Q: The target is a bacterial DUF1543 domain-containing protein, with the sequence: MKLFMFYVGGDCGNSNVELHDVRFSIGQTPEDCFADLRKQWWGEPKSLHLDCWGAVEQADGYDLELSSTPPVGEQGKLFFVNLGGYDPALFSELHKNILIVATDAGAAKDRAKAQINHWQKPHKDKLFEVEKTVDISALMRDHGYHLVLRQAVQGKPFQFQCDYLPIGE

The starting minibinder is: QADFIDEDELERKIRNVIRRLRRKLRKNKDDSKLRARLRKRIKTLRDLLSAGFFGDPNFLQSALQQVQDIEQEFGFDEDDDDDDQ

Structure prediction before any mutation:
Amino acid sequence: MKLFMFYVGGDCGNSNVELHDVRFSIGQTPEDCFADLRKQWWGEPKSLHLDCWGAVEQADGYDLELSSTPPVGEQGKLFFVNLGGYDPALFSELHKNILIVATDAGAAKDRAKAQINHWQKPHKDKLFEVEKTVDISALMRDHGYHLVLRQAVQGKPFQFQCDYLPIGE
Amino acid sequence: QADFIDEDELERKIRNVIRRLRRKLRKNKDDSKLRARLRKRIKTLRDLLSAGFFGDPNFLQSALQQVQDIEQEFGFDEDDDDDDQ
């Protein structure tokens, strides 16, 4: 069983612009997640498609594992943090996303904001503020699994693919 | 060869490759198979920008690999395009 992350897209009601979101699910393969993604999707059912997806095996310096047994001792939690920002030259809102290991949502927000703004060049006129924080560890418990975090010995690239894959019904 | 990836440099690289793909699309109006491939790669690169994970180290390495694969697919030279000077 693996944690999967999906960049999904589709239409919603009277929207003039295609909607996208970052969604999480659990399975042995990406295809195992499709029924759950259809349940999560709030837009037109037939319009749902995947744009990018992959198994999340490491985040924020921690290796990730799903277990039916609670971890021994106290550990951090995995958070997805969405930050919003603006560039006055752009007719849009800017978004940055990051996976953060922290003890709670407040700590995750602070670390995410600091990390995103730290990596920006000094001449950028935009600052990012936290828009949403999702407790992924809690989502995994809702699926009957504990997300176990172990400090990684070696960095590992997130293995993902991008394509247009309709999964709507 | 460093493990460090400059997020701004990667974003700039992606935008440059999108521009080169669009130029190729404009120059090849009658090859429907090539045009479909070009549009697909442009969409992939735009999705990487839109997903917004450039501050995440695990994502940056994989995004760089996908950009480089597209450059290799179409024979683009790395960062030697000075059209915007």
């Amino acid at each position: 069983m693996k944690l999967f992350m999906f960049y999904v897209g589709g239409d919603c009601g009277n929207s003039n612009v295609e909607l996208h979101d970052v969604r999480f699910s659990i399975g042995q393969t990406p295809e195992d997640c499709f029924a759950d993604l259809r349940k999560q999707w709030w837009g037109e059912p037939k319009s749902l498609h995947l744009d990018c997806w992959g198994a999340v095996e490491q985040a924020d310096g921690y290796d990730l594992e799903l277990s039916s047994t609670p971890p021994v001792g106290e550990q951090g939690k995995l958070f997805f943090v969405n930050l919003g920002g603006y560039d006055p030259a752009l007719f849009s809102e800017l978004h940055k996303n990051i996976l953060i290991v922290a003890t709670d949502a407040g700590a995750a927000k602070d670390r995410a904001k600091a990390q995103i703004n730290h990596w920006q060049k000094p001449h950028k006129d935009k600052l990012f503020e936290v828009e949403k924080t999702v407790d992924i560890s809690a989502l995994m418990r809702d699926h009957g699994y504990h997300l176990v975090l172990r400090q990684a010995v070696q960095g590992k690239p997130f293995q993902f693919q991008c394509d247009y894959l309709p999964i709507g019904e | 060869q460093a493990d460090f990836i400059d997020e701004d440099e990667l974003e700039r690289k992606i935008r440059n490759v999108i521009r080169r793909l669009r130029r190729k699309l404009r120059k090849n109006k009658d090859d429907s198979k090539l045009r479909a491939r070009l549009r697909k790669r442009i969409k992939t690169l735009r999705d990487l920008l839109s997903a917004g994970f450039f501050g995440d180290p695990n994502f940056l390495q994989s995004a760089l690999q996908q950009v480089q694969d597209i450059e290799q697919e179409f024979g683009f030279d790395e960062d030697d395009d000075d059209d915007d000077q």

A: All structures and outcomes here are computed, so stronger and weaker refer to predictions, not measured affinities.

Q: What happens with Asp6 to Trp and Gly55 to Tyr? Both are in binder loops: Asp6 has no steady target contact, and Gly55 grazes the target's Ile98 and Gln115.

A: The variant is expected to be a weaker binder than the starting design, which remains the baseline. No reliable complex emerges. Tyrosine may crowd the loop, but either replacement could be responsible.

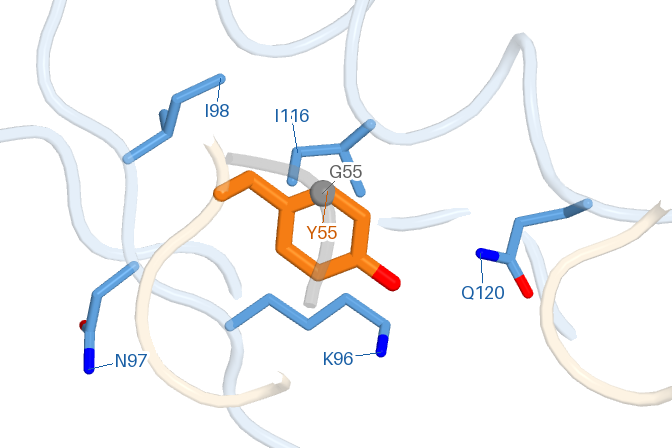
Gly55 to Tyr near the target's Lys96, Asn97 and Ile98, with old side chains gray, new ones orange and target residues blue. Here and below, any dashes link polar atoms that lie close in one sampled model; the discussion ignores those that don't recur across predictions.

Q: And Lys43 to His? This lysine, in the binder's second helix, forms a salt bridge with the target's Asp51 and rests against its Tyr164.

A: A much weaker binder is expected, with no dependable pose. Histidine is shorter and mostly neutral, so it probably cannot sustain the salt bridge.

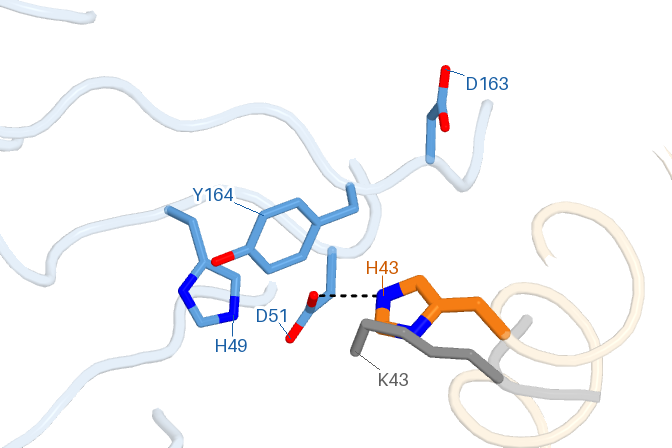
Lys43 to His beside the target's Asp51, Asp163 and Tyr164.

Q: What about Lys40 to Glu with Phe54 to Gln? Lys40, in the second helix, pairs with the target's Asp163, while Phe54, in the following loop, brushes its Lys96.

A: This variant is expected to be a far weaker binder and cannot be placed confidently. Glutamate may repel Asp163, though the loss of the aromatic ring could also matter.

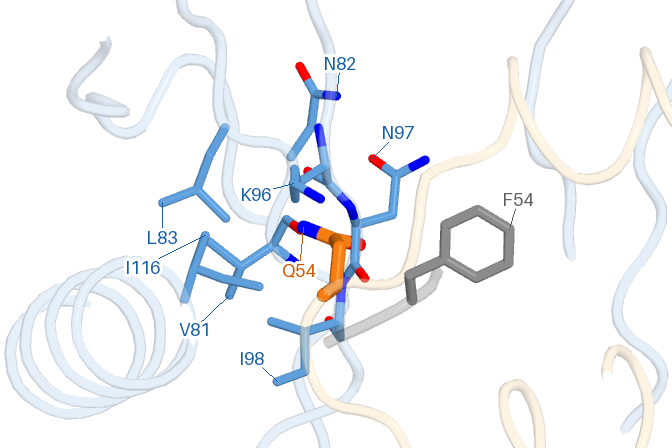
Phe54 to Gln, overlaid on the baseline pose, near the target's Lys96, Asn97 and Ile98.

Q: How does Glu7 to Arg fare? Glu7, in the binder's first helix, makes a salt bridge with the target's Lys96.

A: It is expected to be a much weaker binder, and its position on the target is uncertain. Reversing the charge likely turns attraction to Lys96 into repulsion.

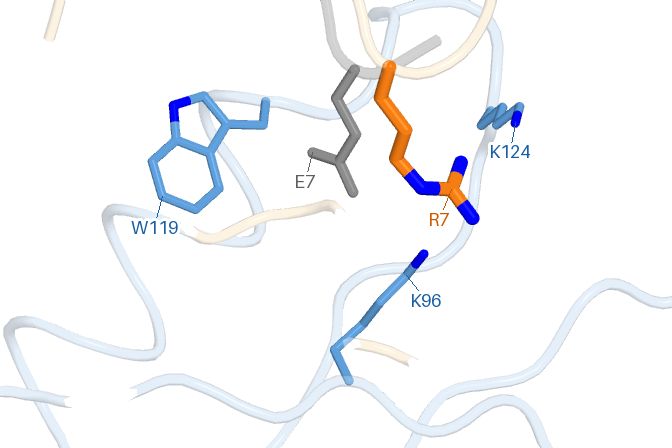
Glu7 to Arg near the target's Lys96, Trp119 and Lys124.

Q: And Phe53 to Ile? This binder loop residue nestles among the target's Met5, Val22, Phe80, Asn97 and Ile98.

A: The expectation is a far weaker binder, without a convincing pose. Isoleucine is hydrophobic too, but it is shorter and branches near the backbone, so it may not reach into this pocket.

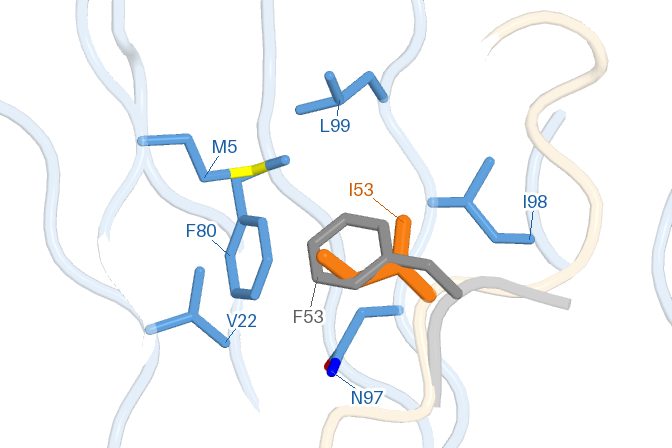
Phe53 to Ile among the target's Met5, Val22 and Phe80.

Q: What of Lys43 to Ser with Asp56 to Leu? Lys43 holds the target's Asp51 and Tyr164, and the binder's loop residue Asp56 skims the target's Leu99.

A: This pair is expected to make a much weaker binder, with no trustworthy complex. Serine, like histidine, would give up the salt bridge, but leucine's share is unknown.

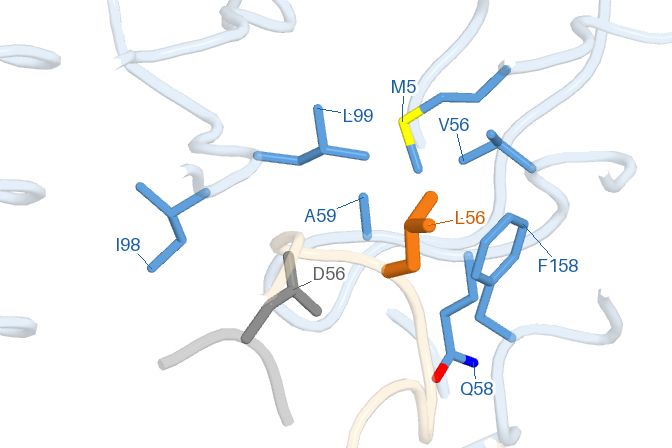
Asp56 to Leu, overlaid on the baseline pose, near the target's Ile98 and Leu99.

Q: How about Gln66 to Asp? Gln66, in the binder's third helix, lies against the target's Phe160 and hydrogen-bonds to its backbone.

A: A far weaker binder is expected, and no pose is well supported. Aspartate is shorter and lacks the amide hydrogen-bond donor, so it probably loses that backbone link.

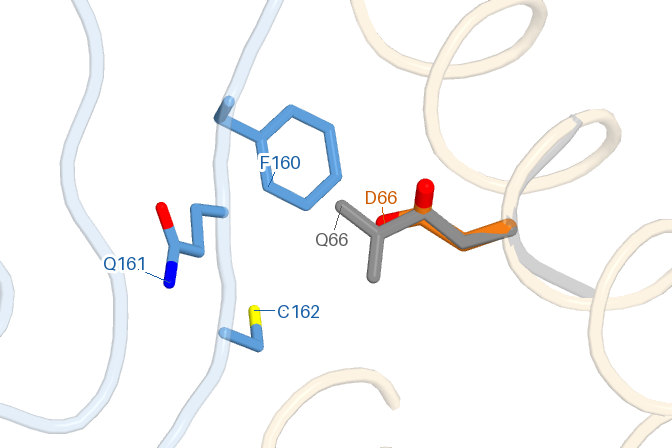
Gln66 to Asp beside the target's Phe160, Gln161 and Cys162.

Q: What does Leu48 to Ile do? Leu48 meets the target's Phe160 from the binder's second helix.

A: The variant is expected to be a stronger binder and becomes the baseline. Isoleucine keeps that contact, and the binder's Lys43 gains a hydrogen bond to the backbone of the target's Asp163. The different branching may seat the helix slightly differently.

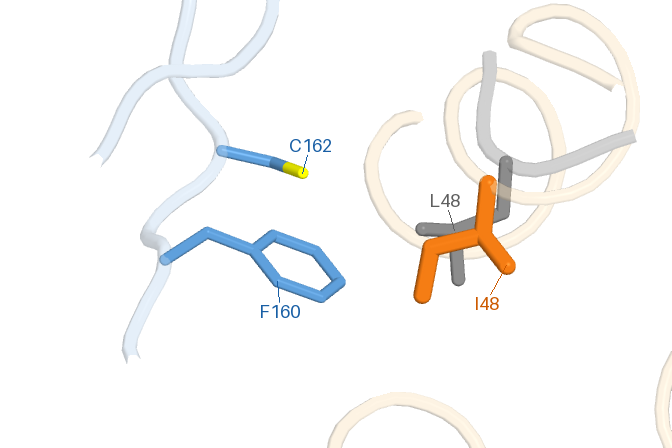
Leu48 to Ile near the target's Phe160 and Cys162.

Q: And Ser62 to Gly? This third-helix serine hydrogen-bonds to the backbone of the target's Phe158 and touches its Phe160.

A: A stronger binder is expected, so Gly62 joins Ile48 in the baseline. Glycine only grazes the target's Pro157, Phe158 and Phe160, and the binder's Phe59 loses contact with Phe160. These contacts do not explain the gain.

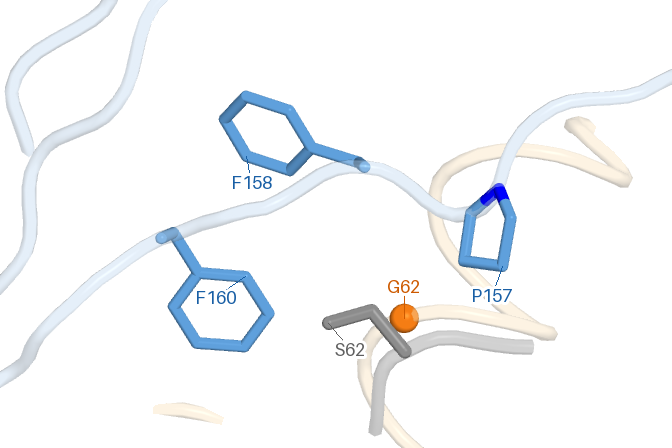
Ser62 to Gly near the target's Pro157, Phe158 and Phe160.

Q: What about Asp56 to Pro? In this baseline, Asp56 lightly touches the target's Ala59, Asp60, Ile98 and Leu99.

A: It is expected to be a weaker binder. Proline settles against the target's Ile98 and Trp119, but the binder's Met-free loop loses the contact between Phe53 and Ile98, and its Glu7 trades Trp119 for Lys96. The rigid ring may reshape the loop unfavorably.

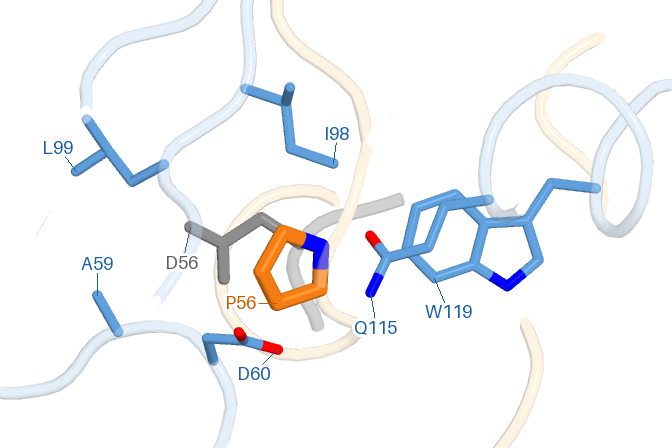
Asp56 to Pro near the target's Ile98, Leu99 and Trp119.

Q: How does Gly52 to Phe turn out? The backbone of this binder loop glycine hydrogen-bonds to the backbone of the target's Asn97.

A: The result is expected to be a weaker binder. Phenylalanine merely brushes the target's Lys96 and Asn97, and both position 52 and the binder's Ala51 lose their hydrogen bonds to Asn97. The turn probably depends on glycine's small size and flexibility.

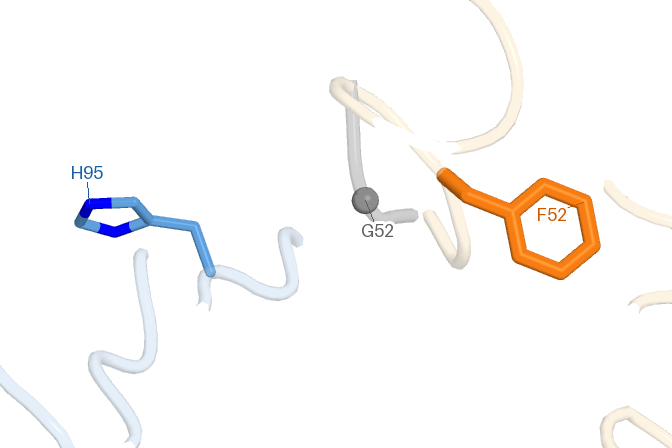
Gly52 to Phe beside the target's His95.

Q: And Phe54 to Tyr with Gln65 to Ser? Phe54 now contacts the target's Leu83, Lys96, Asn97, Ile98, Gln115 and Ile116, with a backbone hydrogen bond to Asn97. Gln65, in the third helix, hydrogen-bonds to the target's Gln159.

A: Predicted binding is about the same, and the baseline stays. Tyrosine just skims Lys96, and serine has no steady contact. Gains elsewhere may compensate: the binder's Glu7 pairs with Lys96, and its Asp56 engages the target's Ile98 and Leu99.

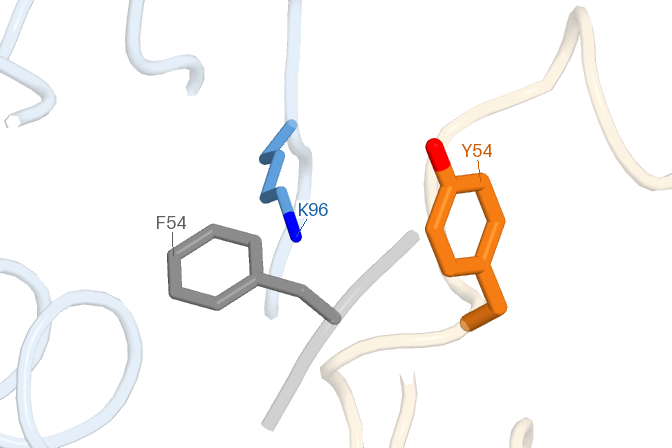
Phe54 to Tyr by the target's Lys96, with the baseline binder overlaid on the new pose.

Q: What about Asp47 to Phe? This second-helix aspartate touches the target's Cys52 and Asp51, whose negative charge it shares.

A: Little change in binding is expected, so the aspartate stays. The ring reaches the target's Tyr7, Cys52, Phe160 and Cys162, but the binder's Ser50 and Ala51 no longer rest against Tyr7. New packing and relief from repulsion may simply offset the lost contacts.

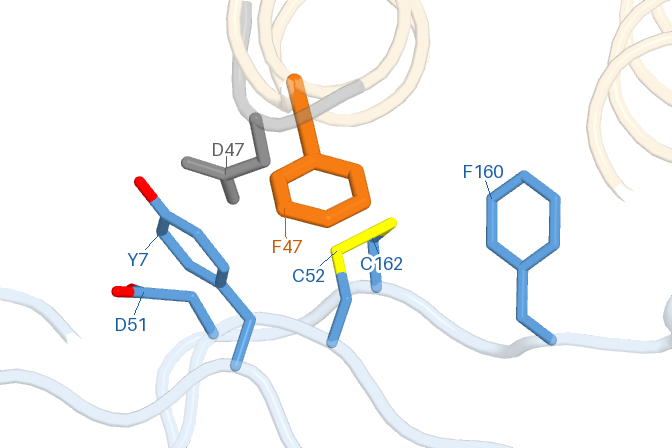
Asp47 to Phe among the target's Tyr7, Asp51, Cys52 and Phe160.

Q: And Asn58 to Asp? From the third helix, Asn58 hydrogen-bonds to the target's Gln58 and the backbones of its Lys156 and Phe158.

A: This variant is expected to be a weaker binder. Of those bonds, only the backbone-to-backbone link with Phe158 survives. Aspartate cannot donate hydrogen bonds as the amide does, which likely explains the loss.

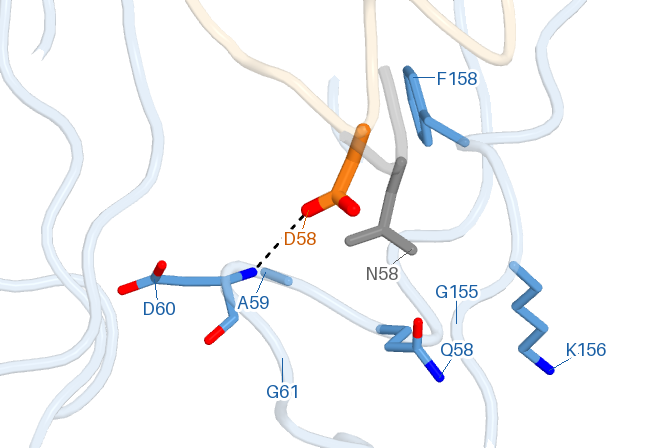
Asn58 to Asp near the target's Gln58, Lys156 and Phe158.

Q: What comes of Ser50 to Asp with Phe53 to Met? Ser50, in the second helix, touches the target's Tyr7 and hydrogen-bonds to it through its own backbone. Phe53 occupies the pocket around the target's Met5, Val22 and Phe80.

A: Together they are expected to give a stronger binder, and both enter the baseline. Asp50 keeps the backbone bond, while Met53 contacts the target's Met5, Phe80 and Asn97. The binder's Glu7, Asp56 and Phe59 gain contacts with the target's Lys96, Leu99 and Phe160, respectively, though its Phe54 loses several. Flexible methionine may fit where isoleucine cannot, but neither replacement can be credited alone.

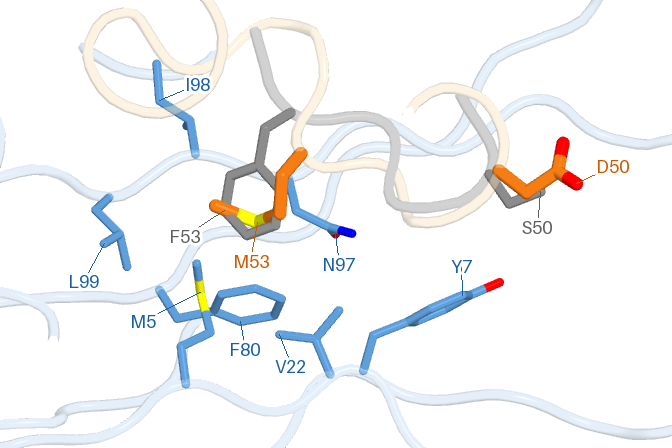
Phe53 to Met and Ser50 to Asp, with the target's Met5, Tyr7, Phe80 and Asn97.

Q: How about Lys43 to His with Asn58 to Gln? Lys43 still meets the target's Asp51 and Tyr164, and Asn58 bonds to the target's Gln58, Lys156 and Phe158.

A: A weaker binder is expected. Histidine makes no steady contact, while glutamine keeps asparagine's bonds and adds one to the backbone of the target's Asp60. The lost salt bridge is the likelier cause, since histidine alone also fares poorly.

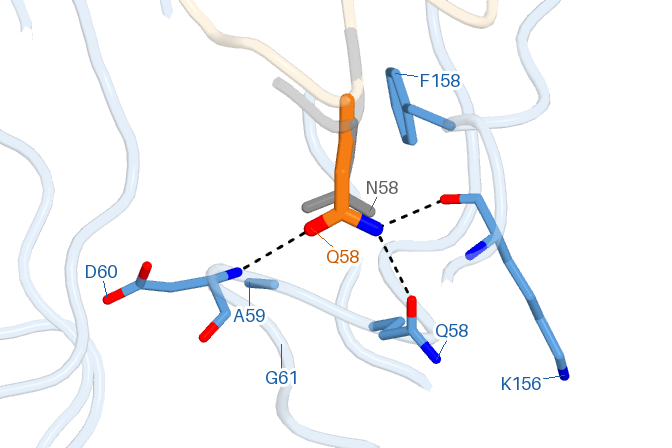
Asn58 to Gln near the target's Gln58, Asp60, Lys156 and Phe158.

Q: Which design is best overall?

A: The one carrying Leu48 to Ile, Ser50 to Asp, Phe53 to Met and Ser62 to Gly. It is expected to be a far stronger binder than the start, with a confidently modelled interface. Its sequence is: QADFIDEDELERKIRNVIRRLRRKLRKNKDDSKLRARLRKRIKTLRDILDAGMFGDPNFLQGALQQVQDIEQEFGFDEDDDDDDQ

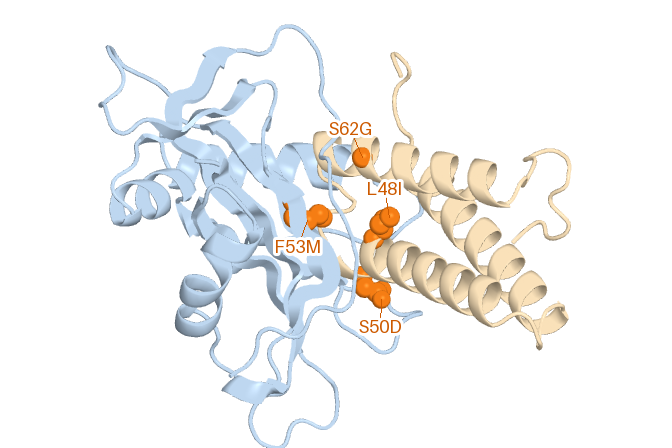
The final complex, with the target pale blue, the binder pale orange and the changed side chains as orange spheres.

Q: What does this target want from a binder?

A: The predictions favor complementary charges, with the binder's Lys43 facing the target's Asp51 and its Glu7 facing Lys96. They favor Ile48, Phe59 and Gln66 around the target's Phe160, and amides at binder positions 58 and 66 to bond with the target's backbone. Glycine suits position 62, for unclear reasons. In the binder's loop, they favor Gly52 against the target's Asn97 and a long hydrophobic side chain at 53 for the Met5 and Phe80 pocket, with methionine alongside Asp50 faring best.

They disfavor removing the charge at binder position 43, reversing it at 7, and placing aspartate at 58 or 66. The loop appears ill suited to bulk at 52, isoleucine at 53 or proline at 56.